# A nanobody against a Paenibacillus HNH motif protein

The surface covered by this nanobody combined a loop near the target's N-terminus, rich in small and aliphatic residues, with a helical patch bearing two tyrosines. The target was an HNH endonuclease signature motif containing protein from Paenibacillus. Every structure and binding outcome here was computed, and nothing was measured.

Target sequence: MTYFKYVDSLSGLVNYEPSSTTWKKVPNPTPWDSSKDRGAYITYYINTYGNPGWDWASYDIHHIKPREYGGGNEKSNLIPVPRSIHQQLITAWWNSYNKG

Starting nanobody: QVQLVESGGGLVQAGGSLRLSCAASGFIEGIPRMAWYRQAPGKEREWVAAIIVLLDETKYADSVKGRFTISRDNAKNTVYLQMNSLKPEDTAVYYCYVLGSAEYWGQGTQVTVSA

Modelled complex:
């Protein structure tokens, strides 16, 4: 299954797949509050990268390195992705990761 | 520790030109975005220009299009802002920004454009 390397046009960040090292799930993933942290990220994004003019309700804030594998909330690890792409392509790939 | 150092600011008459430079003091791996921002007294910091590295695209705020040019040295982590046809409303502290493995901000360089 090929990983979808989504590119965010304003930040320039790319949703790269994991490197050659197989990542393992961590016992205590970094917290993410889907209302407070999402809202703060959207405000930061607009103030730093610009207003893309899209409907944010159609976008997920994706962790390039997922929290369950030890990813954090640093801005270099956060990328807005259209919800359909996120759910259908990116999350689907991660659901098969480390399933043996 | 990586630090960004801006240079090239100063006082210039309206209609004049300045060239800002921003040099990194260390290695920054995987740079998706390089940009310039500015903040005038009593105003919020605003974006001026950016390079989106993977797309090889430059982007500009409407207020500076046609007058400012952002560029970079591909062999170094150095970004430039050529500012032409300067206006008094361009007066601000100009900040360099690099998004890499982390966010890096410069300390700023003052640009003052007299009427």
């Amino acid at each position: 299954m090929t990983y979808f390397k989504y590119v965010d046009s304003l930040s320039g960040l790319v949703n790269y797949e994991p490197s050659s090292t197989t990542w393992k799930k961590v016992p205590n993933p970094t917290p993410w509050d889907s209302s407070k942290d999402r809202g703060a990220y959207i405000t930061y994004y607009i103030n730093t990268y610009g207003n893309p003019g899209w409907d944010w309700a159609s976008y997920d804030i994706h962790h390039i390195k997922p929290r369950e594998y030890g990813g954090g909330n640093e801005k270099s690890n956060l990328i807005p992705v259209p919800r359909s792409i996120h759910q259908q392509l990116i999350t689907a790939w991660w659901n098969s990761y480390n399933k043996g | 520790q990586v630090q960004l150092v801006e240079s090239g600011g100063g006082l210039v008459q309206a209609g004049g030109s300045l060239r800002l430079s921003c040099a990194a003091s260390g290695f920054i791996e995987g740079i998706p975005r390089m940009a310039w921002y500015r903040q005038a007294p009593g105003k919020e910091r605003e974006w001026v220009a950016a390079i989106i590295v993977l797309l090889d695209e430059t982007k500009y705020a409407d207020s500076v299009k046609g007058r400012f040019t952002i560029s970079r040295d591909n062999a170094k982590n150095t970004v430039y802002l050529q500012m032409n046809s300067l206006k008094p409303e361009d007066t601000a502290v100009y900040y360099c920004y690099v998004l890499g493995s982390a966010e890096y901000w410069g300390q700023g360089t003052q640009v003052t454009v007299s009427a």

The target's loop presented Val7 and Ser9 through Val14, and its helices presented Tyr44, Thr48, Tyr49, Lys75 and Ser76. Numbering is sequential along each chain, with no antibody scheme. Each design was compared with the parent sequence, meaning the best one so far.

1. R33D and S101V came together. In CDR1, Arg33 had hydrogen-bonded to the backbone of target Leu10 and Thr48 and rested against Ser11 and Tyr49. In CDR3, the backbone of Ser101 had bonded to target Ser76. Think of the pair as a large downgrade to predicted binding. No reliable pose emerged. Aspartate probably could not bridge loop and helix as the long, hydrogen-donating arginine had, although valine may have contributed.

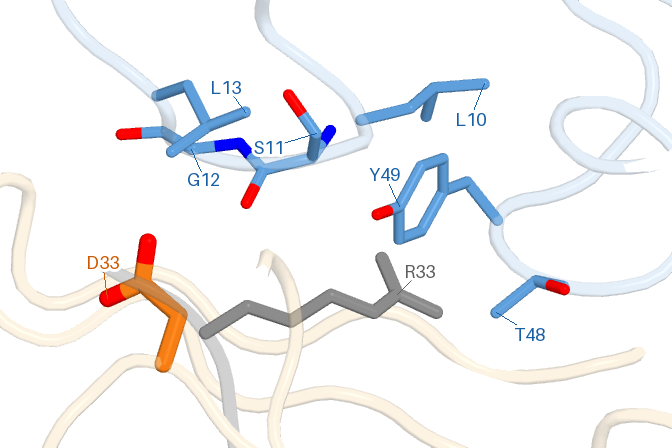
R33D laid onto the parent's pose near target Leu10, Thr48 and Tyr49, with the old side chain gray, the new one orange and target residues blue. Each close-up shows one of several predicted models, with close polar atoms joined by dashes; the description keeps to bonds found in a majority of the models.

2. Y97N replaced a CDR3 tyrosine that lay against target Thr48 and Tyr49. In the model, it rendered the binder far less sticky. The complex became uncertain, perhaps because asparagine was too small and polar to cover that part of the helix.

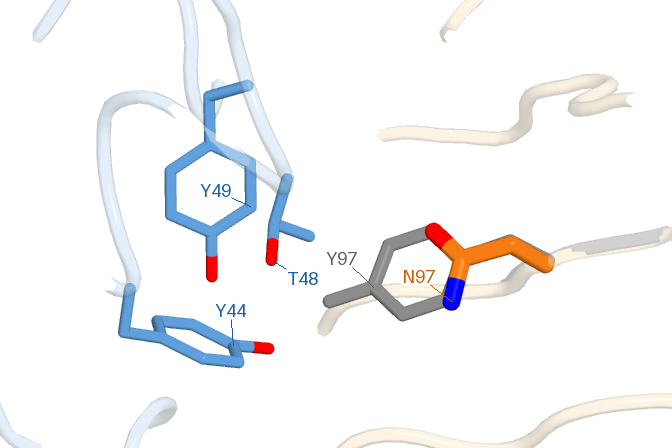
Y97N overlaid on the parent's pose, with target Tyr44, Thr48 and Tyr49.

3. L55G removed a CDR2 side chain touching target Val7 and Ser9, while Y97F took the hydroxyl off the ring beside target Thr48 and Tyr49. Placed in the parent sequence, the pair seemed highly unfavorable to predicted binding. The binder could not be placed reliably. Lost leucine packing, a looser backbone or the missing hydroxyl could each have been responsible.

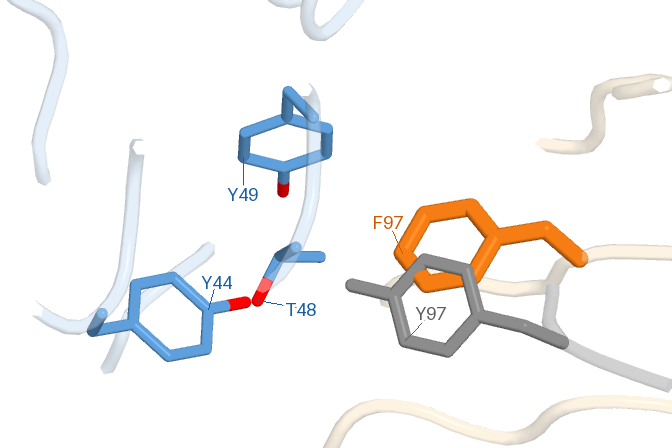
Y97F beside target Tyr44, Thr48 and Tyr49.

4. L99Q changed the CDR3 leucine nestled among target Ser11, Leu13, Tyr49 and Ser76. The variant's predicted affinity decreased sharply. It had no dependable pose, suggesting that a polar amide was poorly suited to this partly hydrophobic junction of loop and helices.

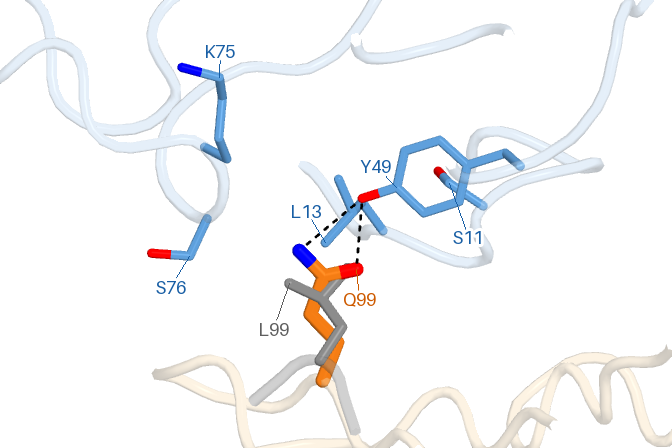
L99Q among target Ser11, Leu13, Tyr49 and Ser76.

5. R33N alone replaced the arginine bonded to the backbone of target Leu10 and Thr48. Think of it as a major downgrade to modelled binding. No convincing complex formed. Asparagine can donate hydrogen bonds, so arginine's reach or positive charge probably mattered too.

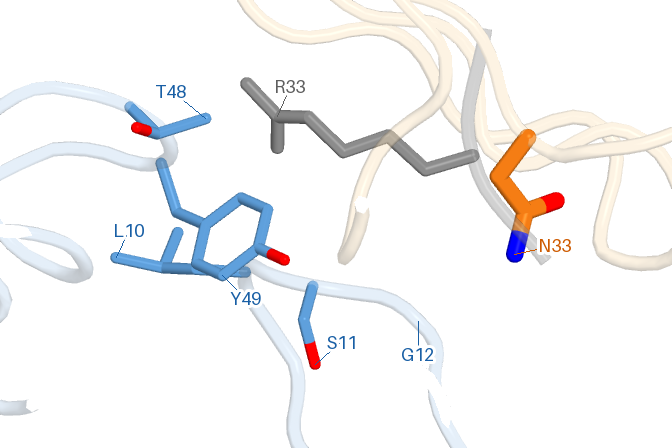
R33N set on the parent's pose near target Leu10, Thr48 and Tyr49.

6. P32W and I52Y put aromatic rings in place of CDR1 Pro32, which touched target Gly12 and Leu13, and CDR2 Ile52, which touched target Leu10. In the prediction, they left the binder much less sticky. Its placement was uncertain, and either ring might have crowded the target loop.

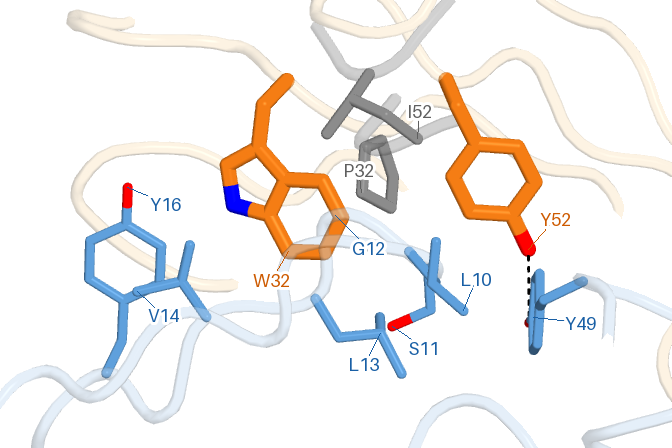
P32W and I52Y along target Leu10 through Val14.

7. L54V shortened a CDR2 residue resting on target Val14. The mutation appeared favorable to computed binding. Valine kept that contact, while binder Leu99 lost its contact with target Ser11, so the contacts did not explain the gain. L54V was carried forward.

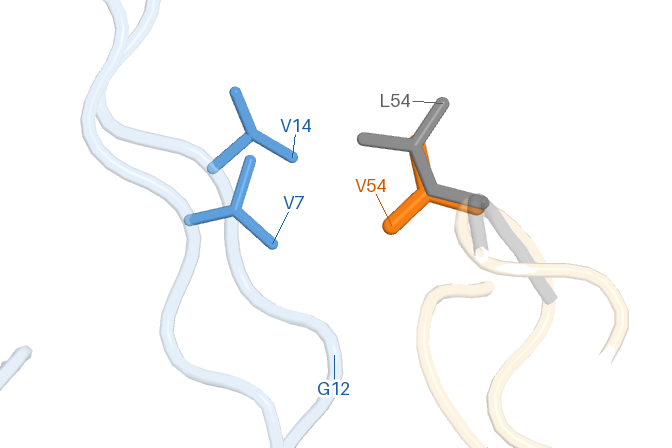
L54V near target Val7, Gly12 and Val14.

8. K59R altered a CDR2 lysine lying against target Leu10, and L99G removed the side chain touching target Leu13, Tyr49 and Ser76. Expected affinity fell steeply. No trustworthy pose remained. Given design 4, losing leucine was a plausible cause, but K59R was never tested alone.

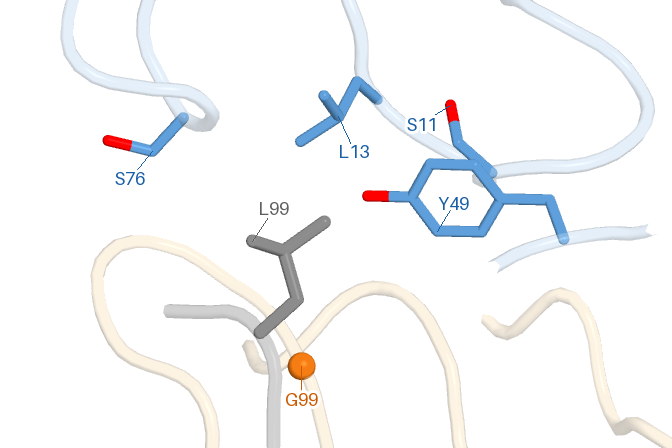
L99G with target Ser11, Leu13, Tyr49 and Ser76.

9. P32Y replaced the proline on target Gly12 and Leu13, and S101E replaced the serine whose backbone bonded to target Ser76. Think of these as an upgrade to predicted binding. Tyr32 kept proline's contacts and also reached target Val14 and Tyr16, while Glu101 preserved the backbone bond. Broader packing or release from proline's rigidity might have helped, though this design could not separate the mutations. Both entered the parent sequence.

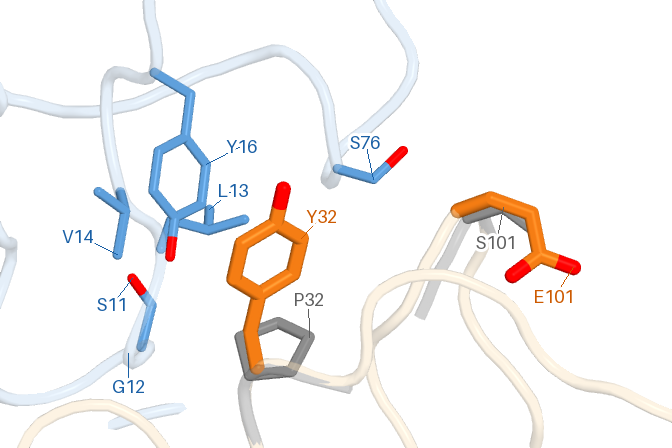
P32Y and S101E with target Gly12, Leu13, Val14, Tyr16 and Ser76.

10. Y32A trimmed the tyrosine spanning target Gly12, Leu13, Val14 and Tyr16, and M34L changed a CDR1 residue with no consistent target contact. In the model, the pair made the binder stickier. Ala32 touched only Gly12 and Leu13, and Leu34 gained no steady contact. The ring's extra reach was apparently dispensable, and the gain, unexplained by these contacts, may have reflected the shape of CDR1. Both mutations were kept.

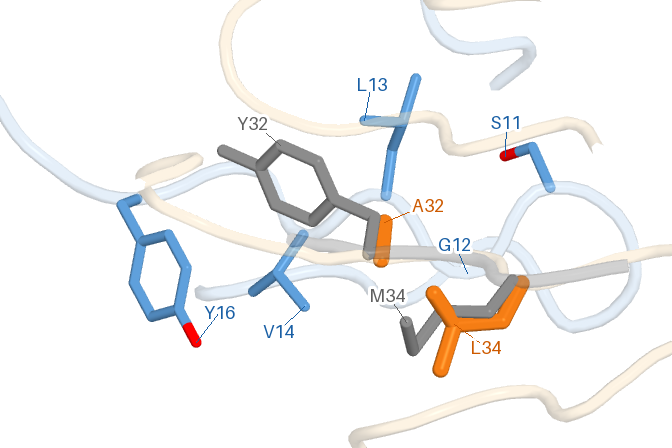
Y32A and M34L near target Gly12, Leu13, Val14 and Tyr16.

11. A32P restored proline where alanine touched target Gly12 and Leu13, and E101G removed the side chain from the residue bonded to target Ser76. Together they seemed strongly unfavorable to modelled binding. Both positions kept their contacts, but binder Tyr97 lost its packing against target Tyr49, along with a hydrogen bond to it that the parent sequence had acquired. Stiffening CDR1 or loosening CDR3 may have shifted the interface.

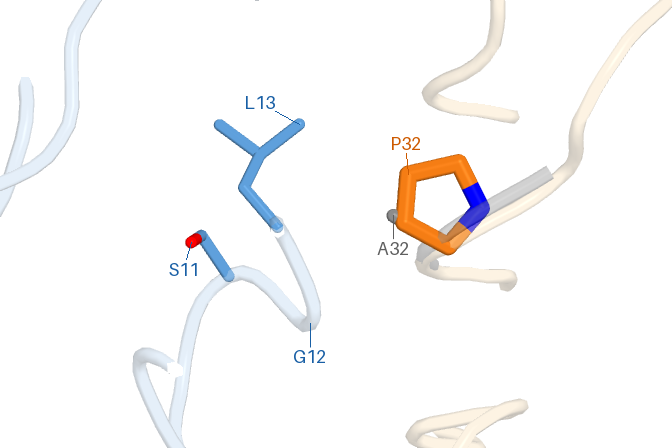
A32P beside target Ser11, Gly12 and Leu13.

12. E101S returned serine to the position whose backbone bonded to target Ser76. Predicted affinity was roughly maintained. The bond persisted, as suits a contact made by the main chain. This hinted that design 9 owed more to its change at position 32. The parent sequence retained Glu101.

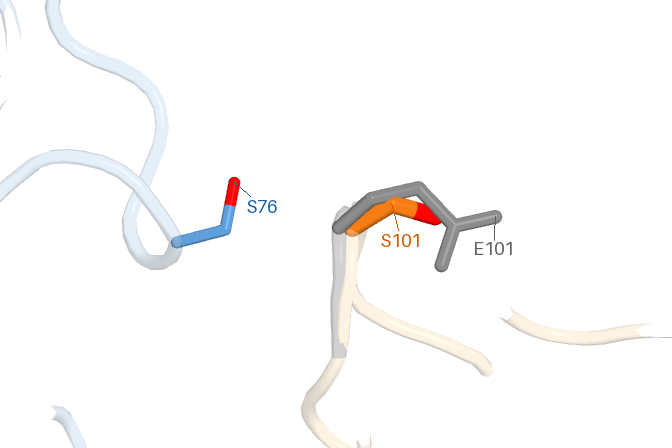
E101S next to target Ser76.

13. V54M lengthened the residue on target Val14, and E103M replaced a CDR3 glutamate that hydrogen-bonded to target Tyr44 and lay against both it and Lys75. Think of the combination as a severe downgrade to computed binding. Met54 added contacts with target Val7 and Tyr16, but Met103 kept only Lys75, and binder Tyr97 lost its bond to target Tyr49. The lost polar contacts probably outweighed any added packing.

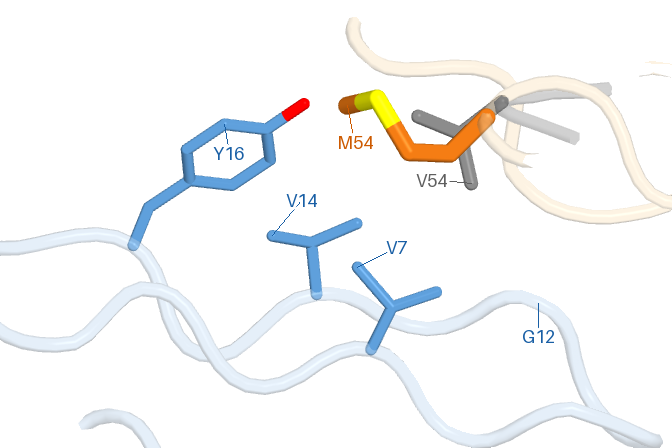
V54M with target Val7, Val14 and Tyr16.

14. R33L put a hydrophobic residue in place of the arginine linking target Leu10 and Thr48. It rendered the modelled binder far less sticky. No pose was credible, plausibly because leucine's side chain could donate no hydrogen bonds to the target's backbone.

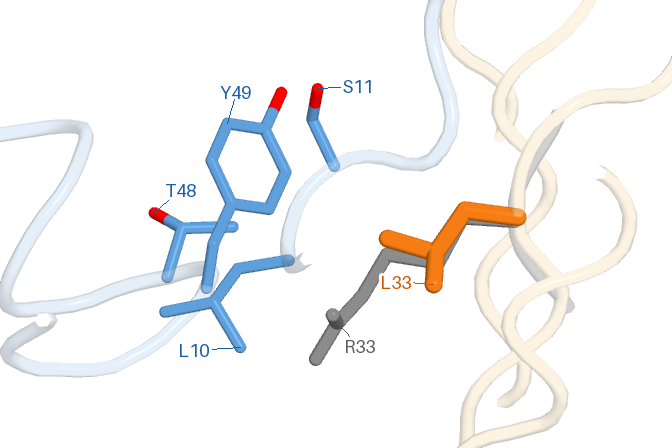
R33L laid onto the parent's pose by target Leu10, Ser11, Thr48 and Tyr49.

15. L99E replaced the leucine that, in this parent sequence, touched target Ser11, Leu13, Tyr49 and Ser76, while A102G changed a CDR3 alanine that only grazed Ser76. The pair appeared very unfavorable to predicted binding. The binder found no clear placement. Burying a charge was a likely cost, and glycine may have added unhelpful flexibility.

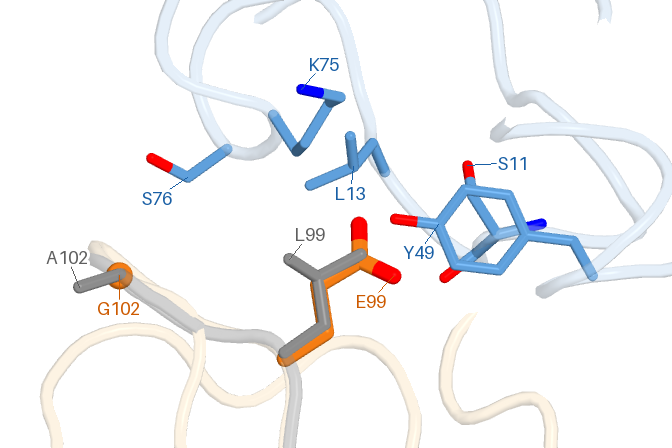
L99E and A102G overlaid on the parent's pose near target Leu13, Tyr49 and Ser76.

16. K59M and E103F exchanged two charged residues for hydrophobic ones. Lys59 had touched target Leu10, and Glu103 had engaged target Tyr44 and Lys75. Computed affinity decreased greatly, and the complex was poorly defined. As in design 13, position 103 could no longer make glutamate's bond to Tyr44, though the second mutation again clouded the cause.

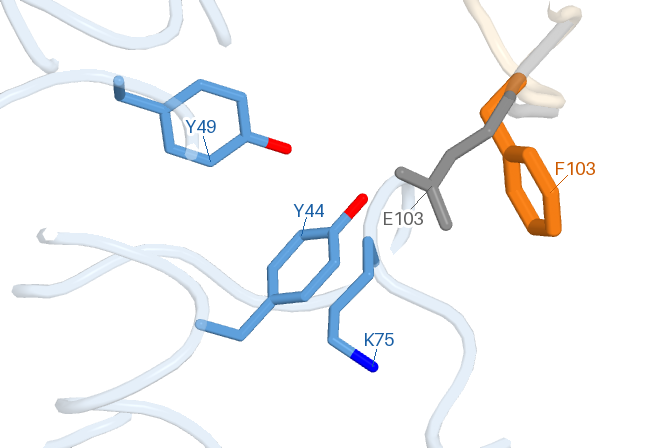
E103F set on the parent's pose with target Tyr44, Tyr49 and Lys75.

17. R33I replaced the arginine bonded to target Leu10 and Thr48, and I52Y enlarged the isoleucine against Leu10. Think of them as a steep downgrade to expected binding. No reliable pose resulted. Losing arginine could have sufficed, judging from designs 5 and 14, so the tyrosine's own effect remained unknown.

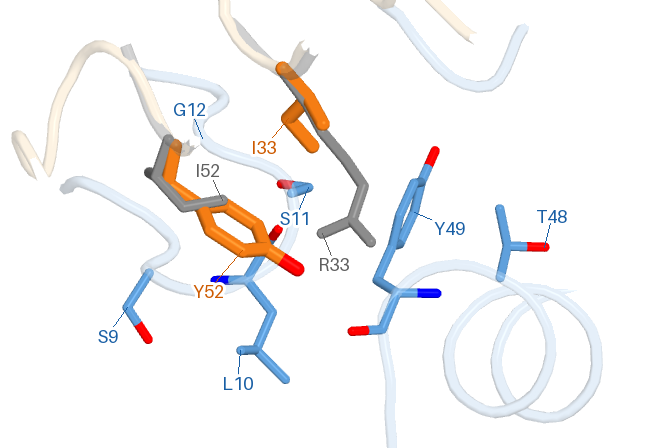
R33I and I52Y laid onto the parent's pose near target Leu10, Thr48 and Tyr49.

The best sequence overall was design 10, which carried P32A, M34L, L54V and S101E. It had a confidently modelled interface and was predicted to bind far better than the starting nanobody.

Final nanobody: QVQLVESGGGLVQAGGSLRLSCAASGFIEGIARLAWYRQAPGKEREWVAAIIVVLDETKYADSVKGRFTISRDNAKNTVYLQMNSLKPEDTAVYYCYVLGEAEYWGQGTQVTVSA

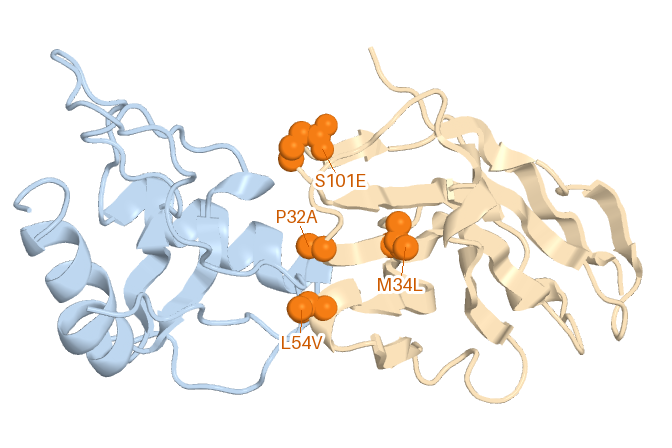
The final complex, with the target pale blue, the binder pale orange and side chains that differ from the start as orange spheres.

Against this target, the predictions favored a binder that tied the loop to the helices. The clearest needs, each supported by single mutations, were Arg33 to bond with the backbone of target Leu10 and Thr48, hydrophobic Leu99 between target Leu13 and Tyr49, and aromatic Tyr97 against target Tyr49. Paired mutations also supported a hydrogen-bond acceptor, Glu103, facing target Tyr44. Binder Ile52, Leu55 and Lys59 covered the loop but were never changed alone, and framework Tyr37, bonded to the backbone of target Thr48, went untested.

Around that core, the predictions favored compact valine at binder position 54 and alanine at 32 together with leucine at 34, while position 101 accepted serine or glutamate. They disfavored replacing Arg33, putting polar side chains at 99 and, with less certainty, putting hydrophobic ones at 103. Every design that introduced glycine also fared much worse, though always alongside another mutation. Touching more of the target was no dependable guide to better predicted binding.